# Changes to an antibody Fv against curli assembly protein CsgC

Target, CsgC from Alcaligenaceae (residues unprefixed): MEAAGINGRNMMNADSDIQVWLERLGQAQPAVIVPYVRSASAHQLRYKLKATKAGPNGRSVIGQGGNLQVVAGQSAPLGKMTITYGPEDDCQVDVILYETGQEYARFEFECPPNGS

Starting Fv (heavy chain H:, light chain L:, each numbered sequentially): VH: QVQLVQSGAEVKKPGASVKVSCKASGYTYFIEFMHWVRQAPGQGLEWMGEIYIRRGYTNYNEKFKSRVTMTRDTSTSTVYMELSSLRSEDTAVYYCARTSGMLAFGLWGQGTTVTVSS VL: DIQMTQSPSSLSASVGDRVTITCRASQGVDIALAWYQQKPGKAPKLLIYSFDSLATGVPSRFSGSGSGTDFTFTISSLQPEDIATYYCQQSFSSRVTFGQGTKLEIK

Predicted complex (target, then binder):
């Protein structure tokens, strides 16, 4: 079992020290989803977040961007996305990190399940 | 690398239907949409609708909703757009385009020219 | 629908000039704004996604900026190969819309 699957999962190759994961705050609707980042090294990052819901009634997209200074060894939130999705919807969060104007890393997550 | 290859040019009479195919070499994301965009001669880009490839859900531009049908065949990685009751103003180049991750329409087919004339 | 209005509809500039095209949305589109280049007889090519991120392989002379409803596309030093029509596009709503296009010519 991979302990990082929900909180520590990333899709980056082994050469990167940045970890990204999603947390859902509470169980209410609309869902409040917060991506987090942690690294053993300090970084000055720019990020873009996208949440996409696709269901019987079409799609919804939410996007955010910002800047973040990652302090070595400290977890930091990348923002806060509020999105409504039901059991018939597929839902995905994309996280793109940039450093020095260049795409540095890209992460793709399924949204956390609705309250159980 | 992923490519989108569309079916060839079509010449149709008013009142007929046309069905354009768009074959992808693969899919890279859990949620992927294929879009159809048309461009009449000398005109801008006009979005016609989208299909959620995994589930087949569609969302059409209201202008075309009564005449357009988008379908997909996941076994062949092919999406289809059918436009019925053709009129002369439907003469255009029809493009398929794919979104992936954070990219808008990062991948476009080569276009299919549809000519509607009497 | 979210209307996308580009300005200007056409322009001429000299090689080396700084070129600016604007795009205004009728309501906010968050970061879901893209810019495309289209040359005659070709499919559009994505240049900028998420309002200011360069697509892979796109020269650094191209850039995007803006927020909310007002967005700007810039070519810092115009090159002869930049002759094209440029389109903005929003994908914030489930009803995707494009600007009317800006035709760019070299003097």
């Amino acid at each position: 079992m991979e302990a990082a699957g929900i909180n520590g999962r990333n899709m980056m190759n082994a050469d990167s020290d940045i970890q990204v994961w999603l947390e859902r705050l509470g169980q209410a609707q609309p869902a409040v989803i917060v991506p987090y980042v942690r690294s053993a090294s300090a970084h000055q990052l720019r990020y873009k977040l996208k949440a996409t819901k696709a269901g019987p009634n079409g799609r919804s997209v939410i996007g955010q961007g910002g800047n973040l200074q990652v302090v070595a060894g400290q977890s930091a939130p990348l923002g806060k996305m509020t999105i409504t999705y039901g059991p018939e919807d597929d839902c995905q969060v994309d996280v793109i990190l940039y450093e020095t104007g260049q795409e540095y890393a890209r992460f793709e997550f399924e949204c956390p399940p609705n309250g159980s | 690398q992923v490519q989108l290859v569309q079916s060839g040019a079509e010449v149709k009479k008013p009142g007929a239907s046309v069905k354009v195919s768009c074959k992808a070499s693969g899919y890279t994301y859990f949620i992927e949409f294929m879009h159809w965009v048309r461009q009449a001669p000398g005109q801008g880009l006009e979005w016609m609708g989208e299909i959620y490839i995994r589930r087949g859900y569609t969302n059409y531009n209201e202008k075309f909703k009564s005449r357009v049908t988008m379908t997909r065949d996941t076994s062949t990685s092919t999406v289809y757009m059918e436009l019925s009751s053709l009129r002369s103003e439907d003469t255009a180049v029809y493009y398929c385009a794919r979104t992936s991750g954070m990219l808008a329409f990062g991948l476009w087919g080569q276009g299919t020219t549809v000519t509607v004339s009497s | 629908d979210i209307q996308m209005t580009q300005s200007p509809s056409s322009l001429s500039a000299s090689v080396g000039d700084r070129v600016t095209i604007t795009c205004r949305a009728s309501q906010g589109v968050d970061i879901a704004l893209a810019w495309y280049q289209q040359k005659p007889g070709k499919a559009p090519k994505l240049l900028i996604y998420s309002f200011d991120s360069l697509a892979t392989g796109v020269p650094s002379r191209f850039s995007g900026s803006g927020s909310g409803t007002d967005f700007t596309f810039t070519i810092s030093s115009l090159q002869p190969e930049d002759i094209a029509t440029y389109y903005c596009q929003q994908s914030f709503s489930s009803r995707v819309t494009f600007g009317q296009g800006t035709k760019l010519e070299i003097k």

All structures and binding effects here are predictions from computer-built interfaces, not measurements.

## H:Y29I + L:S53N

With H:Y29I + L:S53N, the modelled interaction got weaker. In CDR-H1, H:Y29 had rested against E108, which the shorter isoleucine only grazed. In CDR-L2, asparagine preserved the serine's hydrogen bonds to K48 and Y98. Elsewhere, H:M102 lost its packing with K48 and L49, and L:I31 with Q64. Looser packing may explain the decline, and the starting design remained the template.

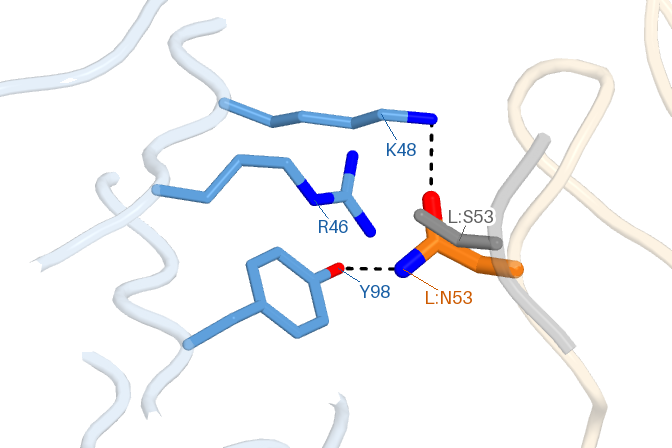
L:S53N beside R46, K48 and Y98, with the old side chain gray, the new one orange and target residues blue. The close-ups each come from a single predicted structure, whose polar contacts are dashed; the text goes by what most predictions agree on, which may be fewer bonds.

## H:R54G + L:Y49W

H:R54G + L:Y49W also weakened the modelled interaction. H:R54 in CDR-H2 had formed a salt bridge with D90, and the framework residue L:Y49 had hydrogen-bonded to Y98. Glycine removes the charge, while tryptophan replaces the phenol with a bulkier ring system. Either could have mattered, but the candidate could not be placed reliably, so its contacts were unknown.

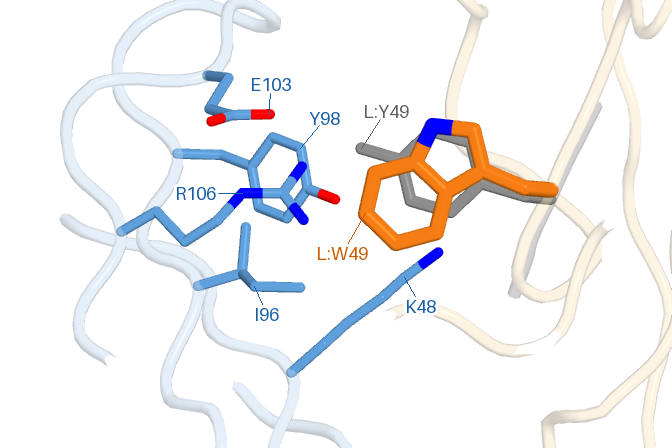
L:Y49W with K48, I96, Y98, E103 and R106.

## H:F33L + L:Y49K

The modelled interaction was weaker for H:F33L + L:Y49K. In the template, H:F33 of CDR-H1 lay against A54 and R59, and L:Y49 bonded to Y98. Both changes removed a flat aromatic surface, and lysine may also have brought positive charge near R106. With no dependable pose, these explanations remained guesses.

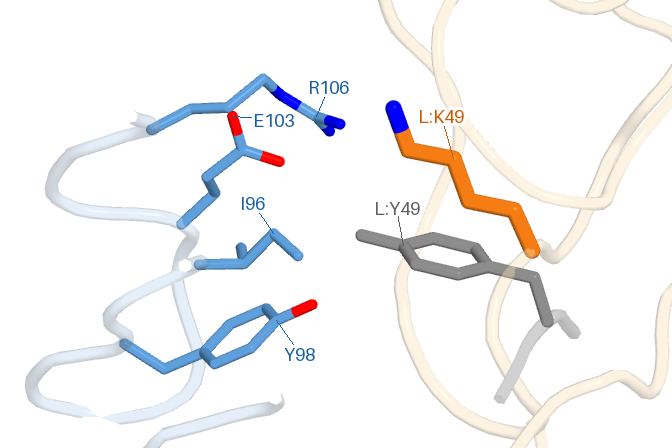
L:Y49K with I96, Y98, E103 and R106.

## L:S50R + L:D52N

Changing CDR-L2 by L:S50R + L:D52N made the modelled interaction much weaker. L:S50 had nestled against K48 and bonded to it through the backbone, while L:D52 formed salt bridges with R46 and K48. The candidate's placement was uncertain, but adding a positive charge and removing a negative one probably suited this basic patch poorly.

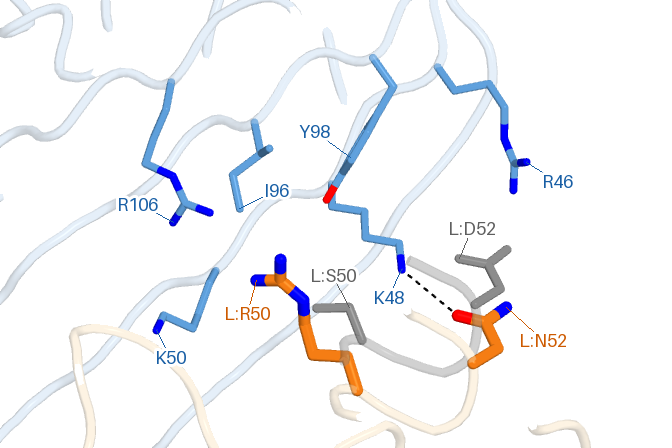
L:S50R + L:D52N near R46, K48, K50 and Y98.

## H:Y52R + L:S94F

H:Y52R + L:S94F left the modelled interaction far weaker. H:Y52 in CDR-H2 had covered A54 and D90 and hydrogen-bonded to the latter, and L:S94 in CDR-L3 had touched R59. Arginine can pair with aspartate, but it lacks tyrosine's ring, and phenylalanine needs much more room than serine. No trustworthy pose emerged to test either idea, and the starting design was still the template.

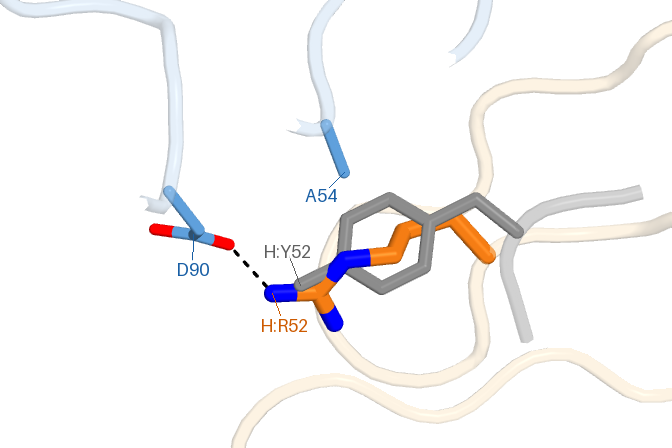
H:Y52R beside A54 and D90.

## H:M102L + L:A32F

With H:M102L + L:A32F, the modelled interaction became much stronger. L:A32 in CDR-L1 had made no consistent contact, whereas phenylalanine reached K50, V61, I62 and G63. In CDR-H3, leucine kept the methionine's contacts with K48, K50 and I96, though not L49. L:Y49 also settled against Y98, and L:F92 against V61.

The new ring plausibly filled empty space over a largely nonpolar patch, although neither change was tested alone. This candidate became the template.

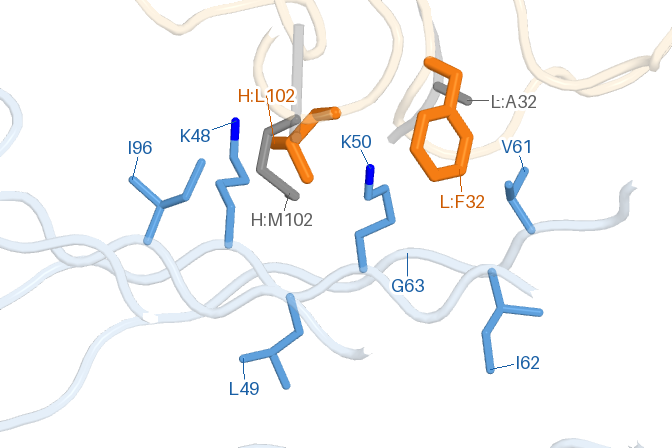
H:M102L + L:A32F among K48, K50, V61, I62, G63 and I96.

## H:Y57F + L:S91T

The conservative pair H:Y57F + L:S91T left the modelled interaction essentially unchanged. In CDR-H2, phenylalanine lay against the loop residues G55 and P56 just as tyrosine had, suggesting that the hydroxyl was dispensable. In CDR-L3, threonine retained the hydrogen bond to R59, which used the binder's backbone. Neither change was carried forward.

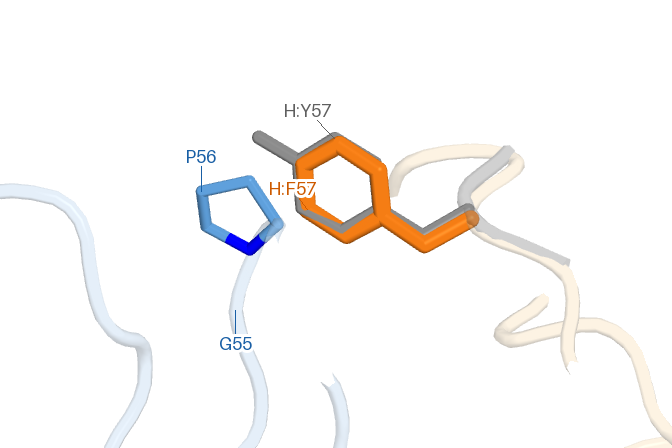
H:Y57F beside G55 and P56.

## L:F32Y + L:Y49L

A much weaker modelled interaction followed L:F32Y + L:Y49L. L:Y32 hydrogen-bonded to the G63 backbone but gave up the phenylalanine's packing across K50, V61, I62 and G63. L:L49 made no lasting contact, whereas the tyrosine had bonded to Y98 and E103. L:D30 also lost its hold on G63. The new hydrogen bond apparently could not repay these losses, and the template stayed.

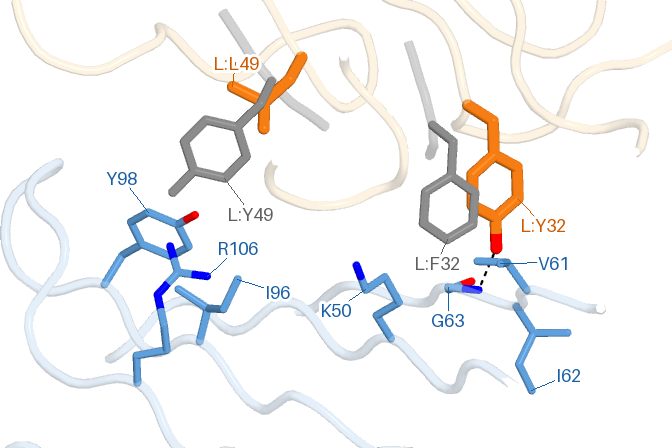
L:F32Y + L:Y49L with K50, V61, I62, G63, I96 and Y98.

## H:Y29A + L:F51A

H:Y29A + L:F51A sharply weakened the modelled interaction. In this template H:Y29 leaned on M11, while alanine only brushed E108. L:F51 in CDR-L2 had scarcely reached K48, so its lost contact explained little. However, L:D30 and L:I31 both came away from G63, hinting that L:F51 might have supported CDR-L1. The candidate was set aside.

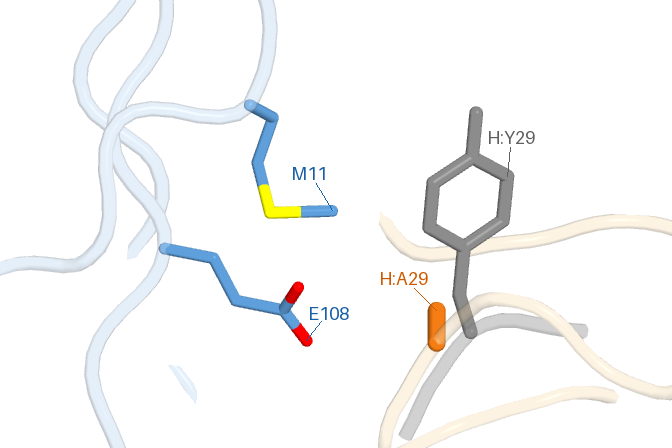
H:Y29A with M11 and E108.

## H:L103H + L:S91D

For H:L103H + L:S91D, the modelled interaction got stronger. In CDR-H3, H:L103 had contacted K50 and V61. Histidine instead lay against I96, E103 and R106 and hydrogen-bonded to the target's E103, a plausible fit for a polar ring on a partly charged surface. L:D91 kept the backbone bond to R59, and its negative charge may have complemented that arginine.

H:L102 also gained contact with D94, and L:Y49 with I96, while L:F92 left V61. The credit could not be divided, and both changes entered the template.

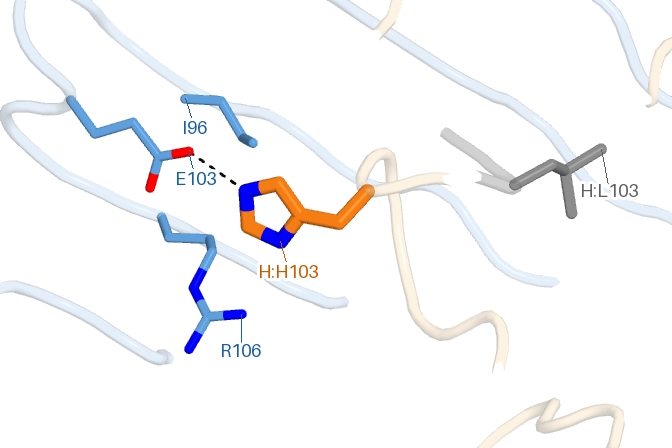
H:L103H near I96, E103 and R106, with the old binder laid onto the new pose.

## H:F30Y + L:D30S

H:F30Y + L:D30S made little difference to the modelled interaction. In CDR-H1, tyrosine kept the phenylalanine's packing with Q92 and E110, and added a hydrogen bond to D90 and a backbone bond to E108. In CDR-L1, serine still bonded to the G63 backbone but lost the aspartate's packing there. Gains and losses may have cancelled, or both may have been small. The template was retained.

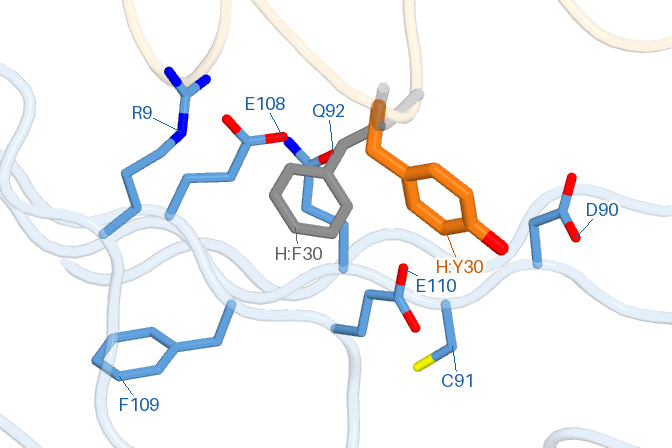
H:F30Y among D90, Q92, E108 and E110.

## H:F30E + L:Y49E

Introducing H:F30E + L:Y49E weakened the modelled interaction. H:E30 lost the ring's contact with Q92 and sat near the like-charged E110. L:E49 formed a salt bridge with R106, but came close to E103 and gave up the tyrosine's contacts with I96 and Y98. H:H103 also lost its bond to E103. Repulsion and lost packing probably outweighed the salt bridge, and neither change was kept.

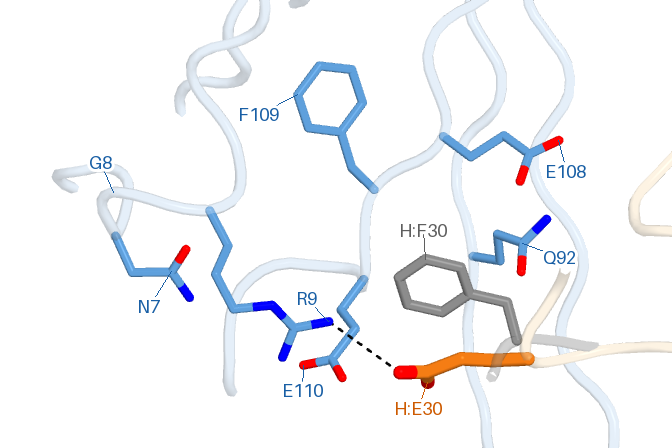
H:F30E near R9, Q92, E108 and E110.

## H:Y29A + H:F30Y

With H:Y29A + H:F30Y, the modelled interaction held about steady. H:Y29 had no stable contact in this template, and alanine only skimmed Q92 and E108. H:Y30 again added bonds to D90 and E108 without a net benefit, so the template stood. This tolerance of H:Y29A cast suspicion on L:F51A in the earlier pairing, although the template had since changed.

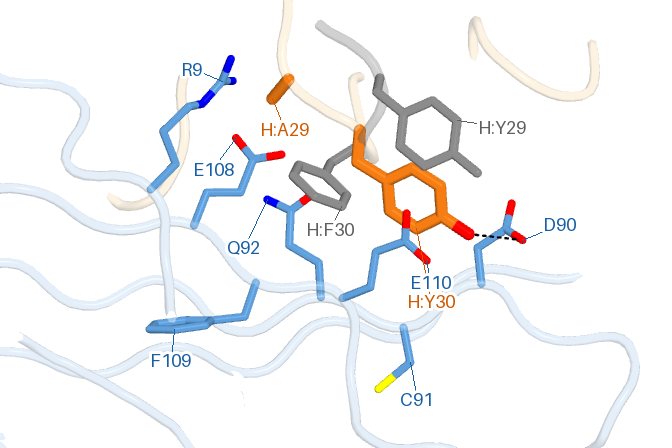
H:Y29A + H:F30Y with D90, Q92, E108 and E110.

## H:H103F + L:F32W

H:H103F + L:F32W made the modelled interaction far weaker. H:F103 contacted K50 and I96 but lost the histidine's hydrogen bond to E103 and its contact with R106. L:W32 still covered K50, V61 and G63, but no longer I62. H:L102 also came away from K48 and K50. The larger rings may have crowded each other around K50, and the candidate was dropped.

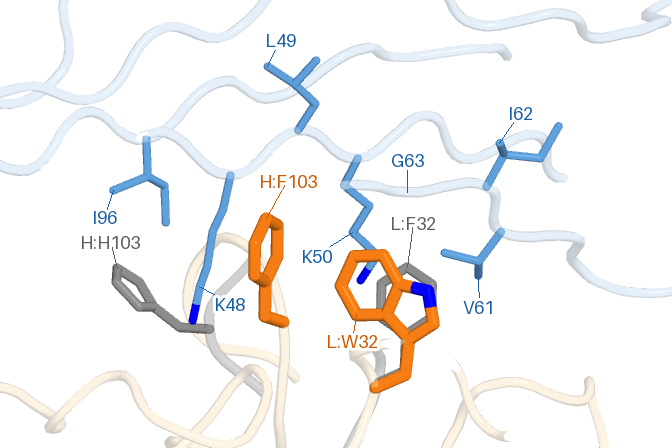
H:H103F + L:F32W with K48, K50, V61, I62, G63 and I96.

## The final template

The best design carried H:M102L + H:L103H + L:A32F + L:S91D. Its modelled interaction was much stronger than the starting design's, and its interface was predicted with confidence.

Final sequences: VH: QVQLVQSGAEVKKPGASVKVSCKASGYTYFIEFMHWVRQAPGQGLEWMGEIYIRRGYTNYNEKFKSRVTMTRDTSTSTVYMELSSLRSEDTAVYYCARTSGLHAFGLWGQGTTVTVSS VL: DIQMTQSPSSLSASVGDRVTITCRASQGVDIFLAWYQQKPGKAPKLLIYSFDSLATGVPSRFSGSGSGTDFTFTISSLQPEDIATYYCQQDFSSRVTFGQGTKLEIK

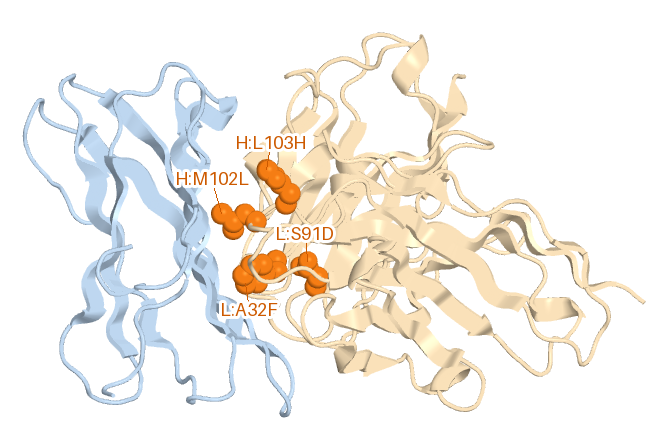
The whole final complex, with the target pale blue, the binder pale orange and the changed side chains as orange spheres.

## What the predictions favored against CsgC

All changes came in pairs, so preferences at single positions remained inferences. Over the target's strands, the predictions favored phenylalanine at L:32 across K50 and V61 to G63, leucine at H:102 against K48, K50 and I96, and a hydrogen-bonding histidine at H:103 facing E103. They also favored tyrosine at L:49, where it packed and bonded at once, since every candidate replacing it had a weaker modelled interaction.

Around this core, they favored complementary charges: L:D52 beside R46 and K48, H:E50 and possibly L:D91 near R59, and H:R54 and H:R55 at D90. H:I31 retained broad contact around T52 and Q92. Aromatic rings suited H:33 and H:52, and either phenylalanine or tyrosine served at H:30 and H:57.

The predictions argued against added positive charge facing R46 and K48, glutamate beside E103 or E110, anything larger than phenylalanine at L:32, and possibly removing L:F51, despite its slight contact with the target.